The target was Stage V sporulation protein S from Desulfitobacteriaceae.

Target sequence: MENNSIGRKVTLKVGGNTNPIALKAAIAGHLSYGGNTVLLDCIGVAPNYIATKAIILLRGHLSTVGKNLEAYPIFHEVMVDNPTDSPVKTGIRWILDLR

Starting minibinder sequence: DEEDDNMTVEEVLISLLKRMRDDARAAVKKSPDGKLSKKEFRFFLREVKLLFFLLFEDGDDDDDDFKVEATSILLEILEEAIKAAQ

All structures and effects on binding were computational predictions, not measurements.

## Candidate 1: D4Y and F66W

With D4Y and F66W, the binder was predicted to outperform the starting design. Binder D4 had no stable partner, whereas Y4 lay against target V10 and H30 and hydrogen-bonded to the histidine. W66 kept the phenylalanine's contacts with target N19 and A22 and took over target I21 from binder K67. Either larger side chain could have helped by covering more surface. Both edits entered the baseline, the best design so far.

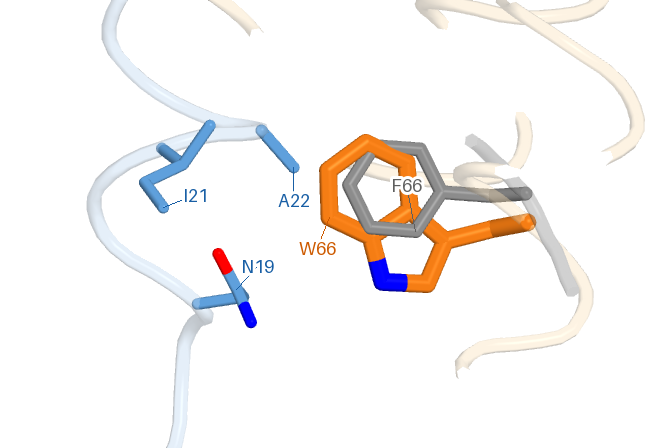
F66W beside target N19, I21 and A22, with the old side chain gray, the new one orange and target residues blue. These views use one predicted model apiece and draw its polar contacts as dashes; the discussion ignores those that don't recur across predictions.

## Candidate 2: M20F

The M20F variant showed poorer predicted binding than the baseline and was dropped. Both side chains rested against target Y33, but the packing around that tyrosine shifted, with binder L16 joining and binder F44 leaving. A rigid ring may have fitted this spot less well than flexible methionine.

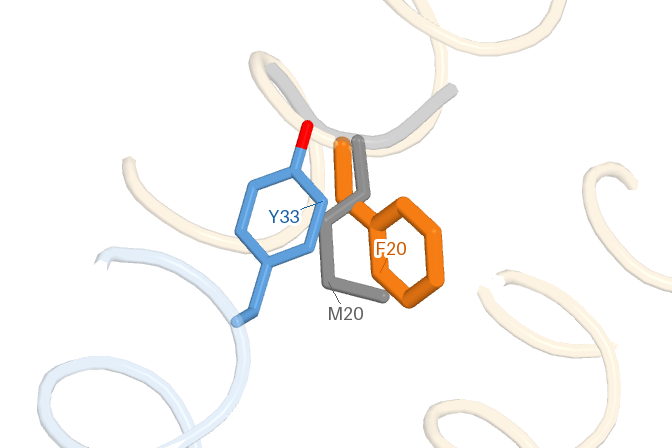
M20F beside target Y33.

## Candidate 3: E10Y and M20V

E10Y and M20V on the binder sent predicted binding far below the baseline, and neither was kept. Binder E10 had contacted target A22, and M20 target Y33. The variant could not be placed reliably, so no new contacts explained the loss. Crowding by tyrosine and the short reach of valine were both possibilities.

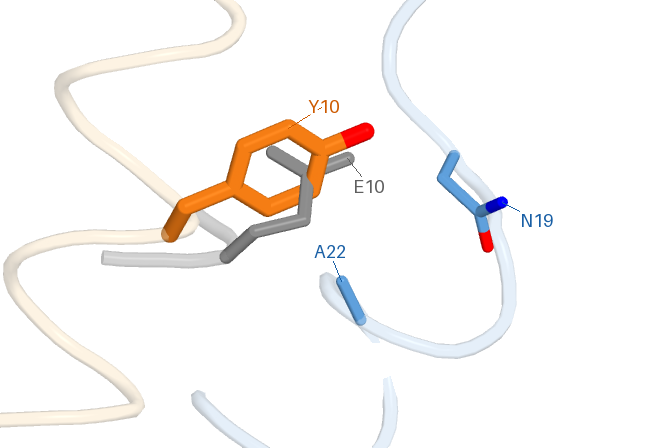
E10Y with target N19 and A22.

## Candidate 4: M20E and L55K

The variant with M20E and L55K was expected to bind the target far worse, so the baseline stood. Its position on the target was uncertain. Binder M20 had met target Y33, while L55 had only grazed target I21 and A25. Both edits put charge near largely nonpolar surface, where shedding water would presumably be costly.

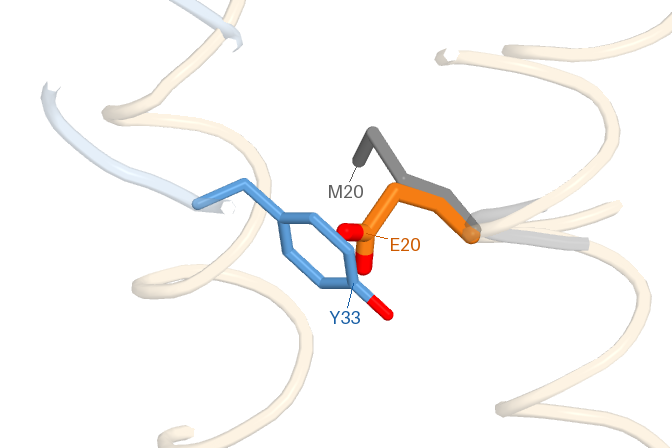
M20E near target Y33, with the variant laid onto the earlier design's pose.

## Candidate 5: F44I

For F44I, computed binding held steady, and the baseline kept F44. The phenylalanine had touched target Y33, whereas isoleucine found no lasting partner; elsewhere, binder E57 gained contact with target H61. The ring at position 44 therefore looked dispensable, unless that new contact offset its loss.

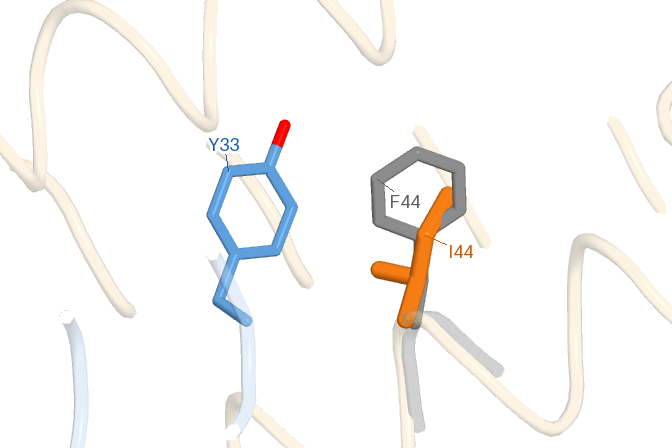
F44I near target Y33.

## Candidate 6: D1N and D58Y

With D1N and D58Y, the binder was predicted to perform like the baseline, and neither edit was adopted. Binder residue 1 only brushed target K9 in either form. Y58 remained as marginal to target I21 and K24 as the aspartate had been, adding a light touch on target L57. Both loop positions seemed too peripheral to matter much.

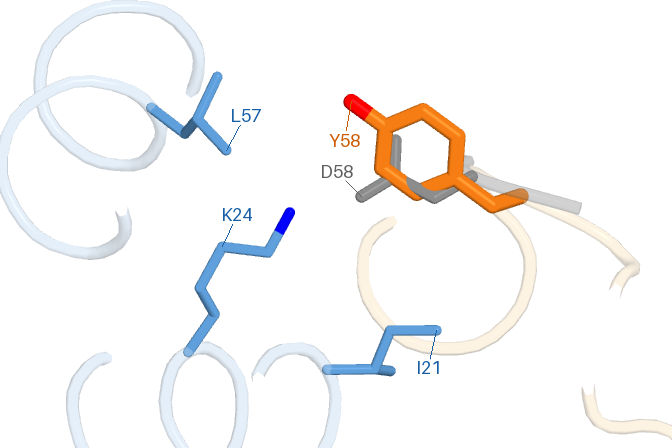
D58Y near target I21, K24 and L57.

## Candidate 7: V9I and M20Q

The variant carrying V9I and M20Q showed poorer modelled binding and was set aside. Binder I9 retained target T18, A22 and L23 and reached target L12, which binder V12 lost. Q20 still met target Y33, but binder F44 lost that ring and binder E47 lost its hydrogen bond to the tyrosine's backbone. Polar glutamine may have unsettled this cluster, although V9I could have shared the blame.

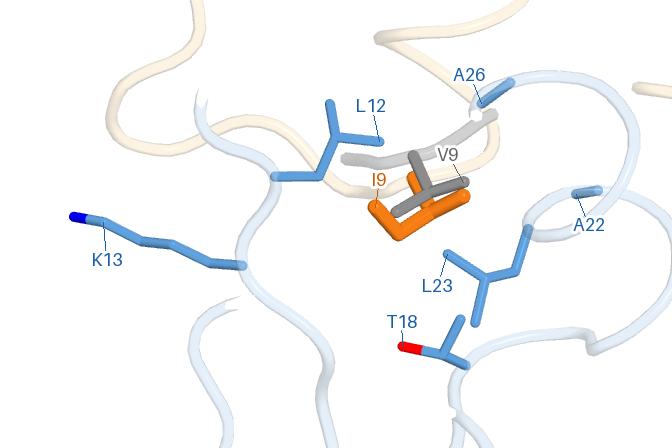
V9I among target L12, T18, A22 and L23.

## Candidate 8: M20R and L55Q

M20R and L55Q brought predicted binding sharply down, leaving the baseline unchanged. No dependable bound arrangement emerged. Arginine replaced the methionine beside target Y33, and glutamine replaced a leucine at the fringe of target I21 and A25. Losing hydrophobic character at either binder position was a plausible cause.

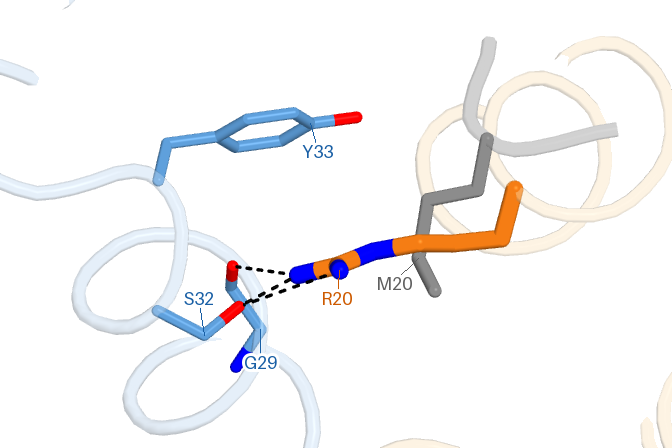
M20R with target G29, S32 and Y33.

## Candidate 9: D23I

The D23I variant was predicted to bind far worse than the baseline and was rejected. Binder D23 had both packed against target Y33 and hydrogen-bonded to it. Isoleucine preserved the packing and added target M1, but could not form the bond. This single edit suggested that a polar partner for the tyrosine was worth much more here than extra nonpolar contact.

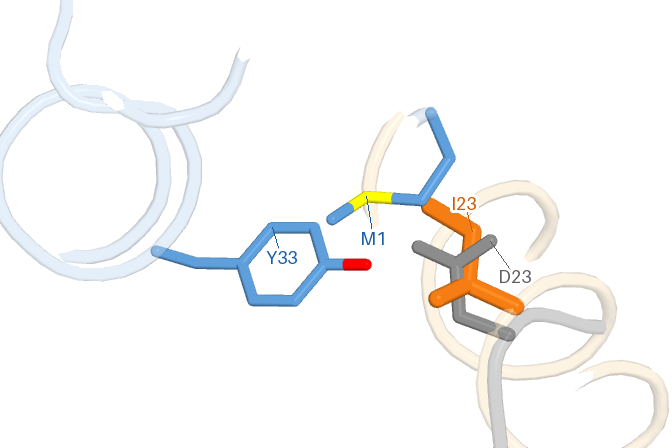
D23I beside target M1 and Y33.

## Candidate 10: D23E and L54K

For D23E with L54K, computed binding was far lower, and both were discarded. The complex was too uncertain to yield contacts. Glutamate's extra length might have spoiled the hydrogen bond from binder position 23 to target Y33, while lysine put a charge where binder L54 had lain against hydrophobic target L58.

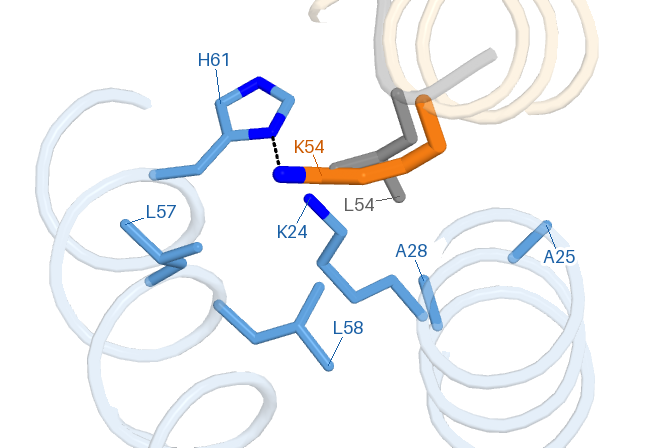
L54K with target K24, L58 and H61.

## Candidate 11: E10D and L13S

With E10D and L13S, the binder was predicted to fall far short of the baseline, which stayed as it was. The shorter D10 only skimmed target A22 and N19. Binder L13 had covered target A25 and A26, whereas serine met A22 and A26. Other contacts shifted too: target N19 lost binder W66 and gained a hydrogen bond from binder D64. Removing leucine from the alanine patch was a likely cost, though it was not isolated.

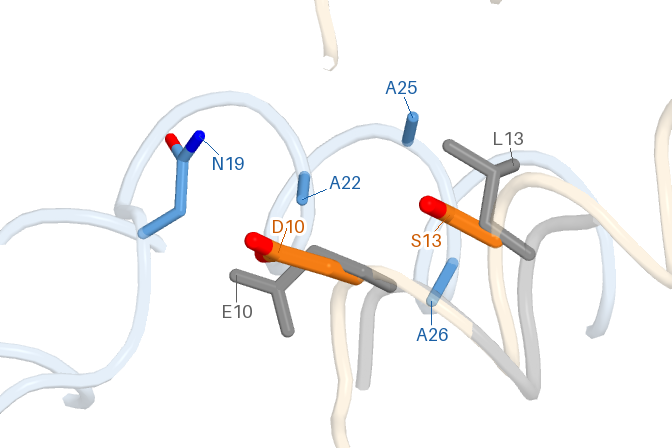
L13S and E10D beside target N19, A22, A25 and A26.

## Candidate 12: L13Y and D61F

The variant with L13Y and D61F showed much poorer predicted binding and was not retained. Its docking was unresolved, leaving the cause open. Tyrosine may have been too bulky for the space binder L13 filled against target A25 and A26. Binder D61 had scarcely reached target I21, but a phenylalanine could also have altered that loop.

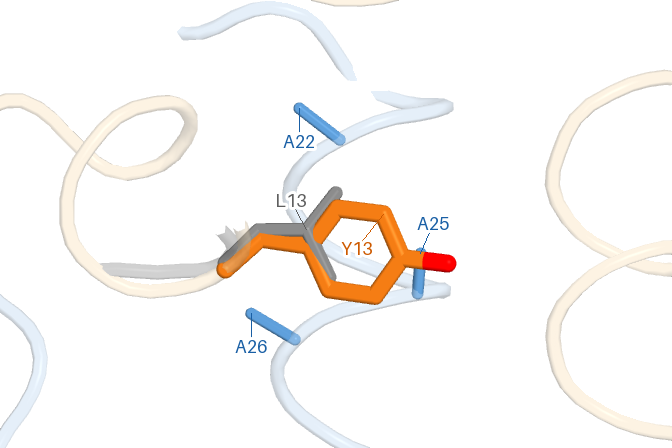
L13Y with target A22, A25 and A26.

## Candidate 13: K29R and E47S

K29R and E47S on the binder lowered predicted binding, so neither entered the baseline. Binder position 29 made no consistent contact either way. Binder E47 had packed against target S32 and Y33, hydrogen-bonding to the serine and to the tyrosine's backbone, whereas S47 hardly reached Y33. Those lost bonds probably outweighed any relief from binder R46 no longer sitting near the similarly charged target K67.

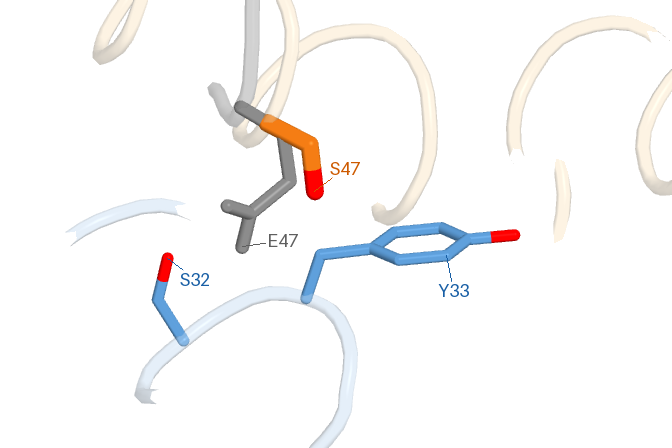
E47S beside target S32 and Y33.

## Candidate 14: V12S

The V12S variant was expected to bind the target better and became the baseline. Binder V12 had leaned on target L12, while serine instead hydrogen-bonded to target H30. A small hydroxyl-bearing side chain apparently suited the polar histidine ring well enough to repay the lost hydrophobic contact.

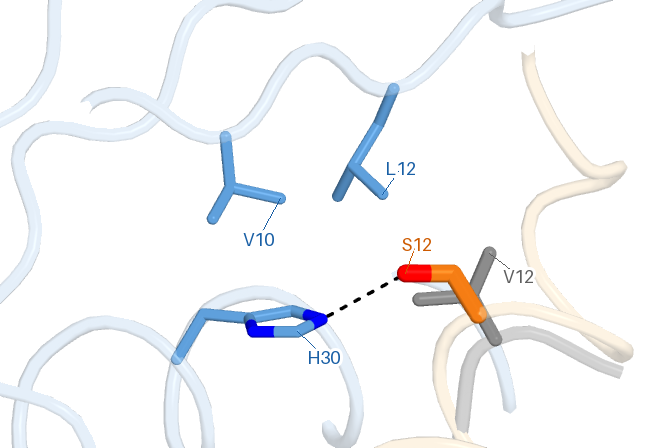
V12S near target V10, L12 and H30.

## Candidate 15: L16F and L50Q

For L16F with L50Q, modelled binding was lower than the new baseline's, and the pair was dropped. Binder F16 kept the leucine's contacts with target G29 and H30 and added Y33. Binder L50 had sat against target L62, but glutamine only grazed it and target A28, S32 and H61. Either crowding near the tyrosine or looser packing on the leucine could have been responsible.

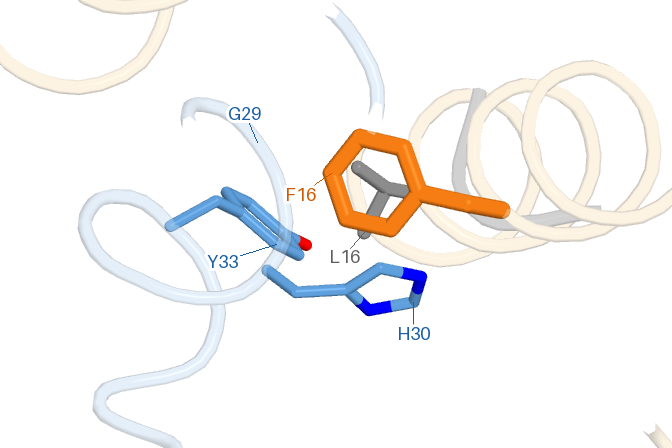
L16F beside target G29, H30 and Y33.

## Candidate 16: E2D

With E2D, the binder was predicted to roughly match the baseline, so E2 stayed. The glutamate had no settled contact, whereas aspartate hydrogen-bonded to both the backbone and side chain of target T11. Bonds from a terminal loop may have barely repaid the cost of ordering it and displacing water.

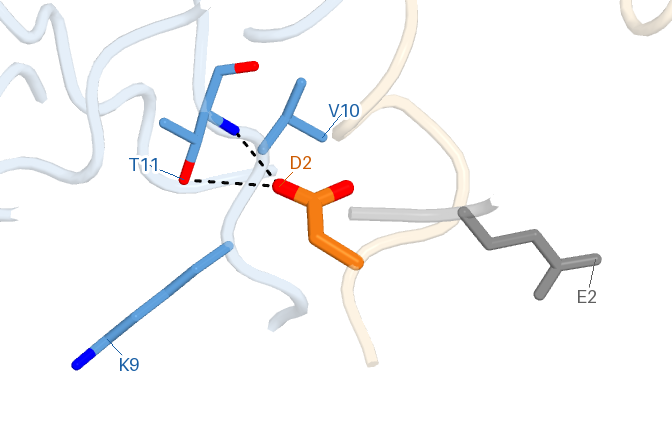
E2D near target K9, V10 and T11, with the old binder laid onto the new pose.

## Candidate 17: S12F

The S12F variant showed poorer computed binding, and the baseline kept serine. Phenylalanine gave up the hydrogen bond to target H30 and returned to target L12, the partner valine had used. Both hydrophobic residues thus trailed serine, supporting the inference that this binder position benefited from a small polar partner for the histidine.

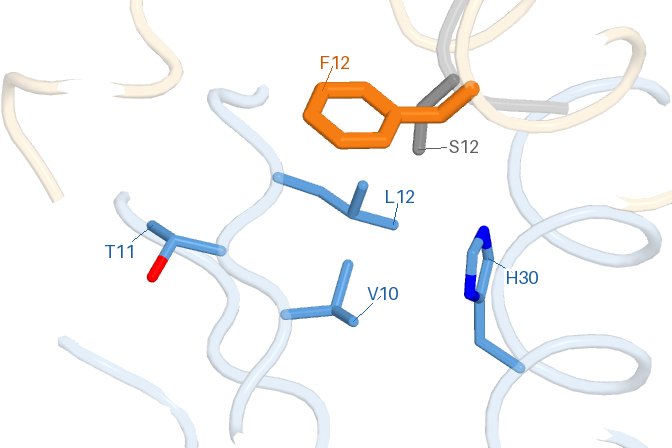
S12F near target V10, T11, L12 and H30.

## Candidate 18: F44A and W66M

F44A and W66M took predicted binding below the baseline and were not carried forward. Binder A44 lost contact with target Y33. Binder W66 had spanned target N19, I21 and A22, but methionine held only A22; binder K67 picked up I21, and binder E10 lost A22. The earlier tolerance of F44I pointed toward the missing tryptophan, though alanine removed more bulk than isoleucine and might also have hurt.

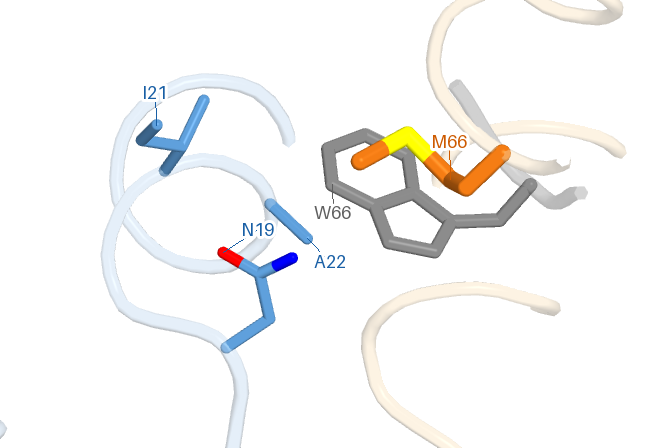
W66M beside target N19, I21 and A22.

## Candidate 19: R19K and Q86N

The variant with R19K and Q86N was predicted to bind better than the baseline, and both edits were kept. Binder R19 had sat close to the positive charge of target R8. Lysine, though also positive, no longer made that approach and just brushed target Y33. Binder residue 86 had no stable target contact before or after. Reduced repulsion was the likelier explanation, but neither edit was tested alone.

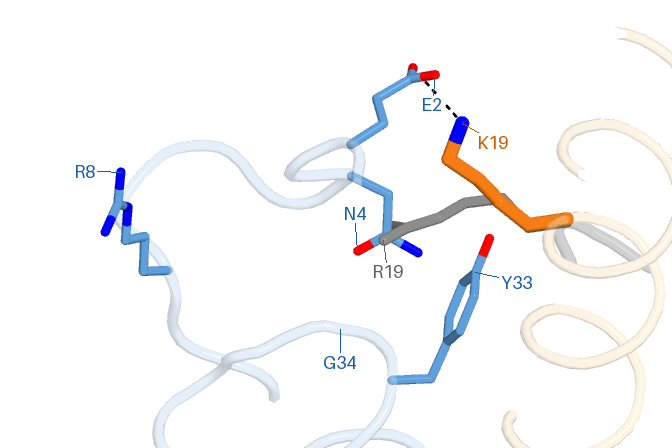
R19K with target E2, N4, R8, Y33 and G34.

## The final design

Candidate 19 was the best overall, carrying D4Y, V12S, R19K, F66W and Q86N. Its predicted binding was far better than the starting design's, and its interface was modelled with confidence.

Final sequence: DEEYDNMTVEESLISLLKKMRDDARAAVKKSPDGKLSKKEFRFFLREVKLLFFLLFEDGDDDDDDWKVEATSILLEILEEAIKAAN

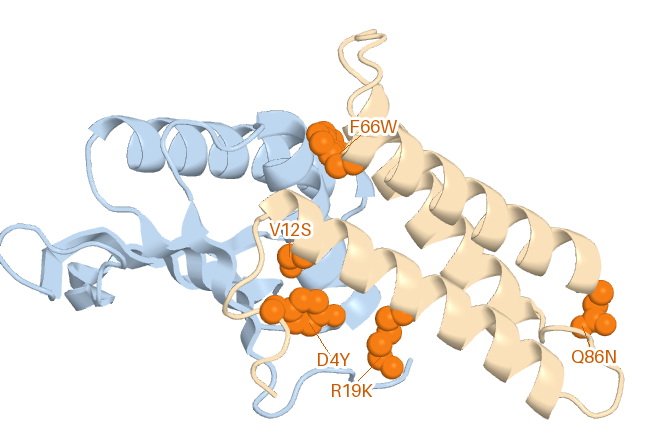
The whole final complex, with the target pale blue, the binder pale orange and side chains that differ from the start as orange spheres.

## What the predictions favored

Around target Y33, the predictions favored flexible nonpolar packing combined with hydrogen bonds: binder M20 against the ring, D23 bonded to the tyrosine, and E47 bonded to its backbone and to target S32. Every candidate that replaced M20 fared worse, although only M20F was tested alone. Near target H30, they favored a small polar serine at binder position 12, alongside Y4 and L16.

Along the target's helical surface, the best design kept binder V9 on target T18, A22 and L23, binder L13 on target A25 and A26, and binder L54 on target L58 and H61. The broad ring of binder W66 covered target N19, I21 and A22. Support for these choices, and for lysine at binder position 19, came only from paired edits.

Changes at binder positions 1, 2 and 58 made little difference. The predictions argued against hydrophobic replacements at binder positions 12 and 23 and, less directly, against shortening E47, shrinking W66, placing arginine near target R8, or putting polar or charged side chains at binder positions 13, 20, 50, 54 and 55.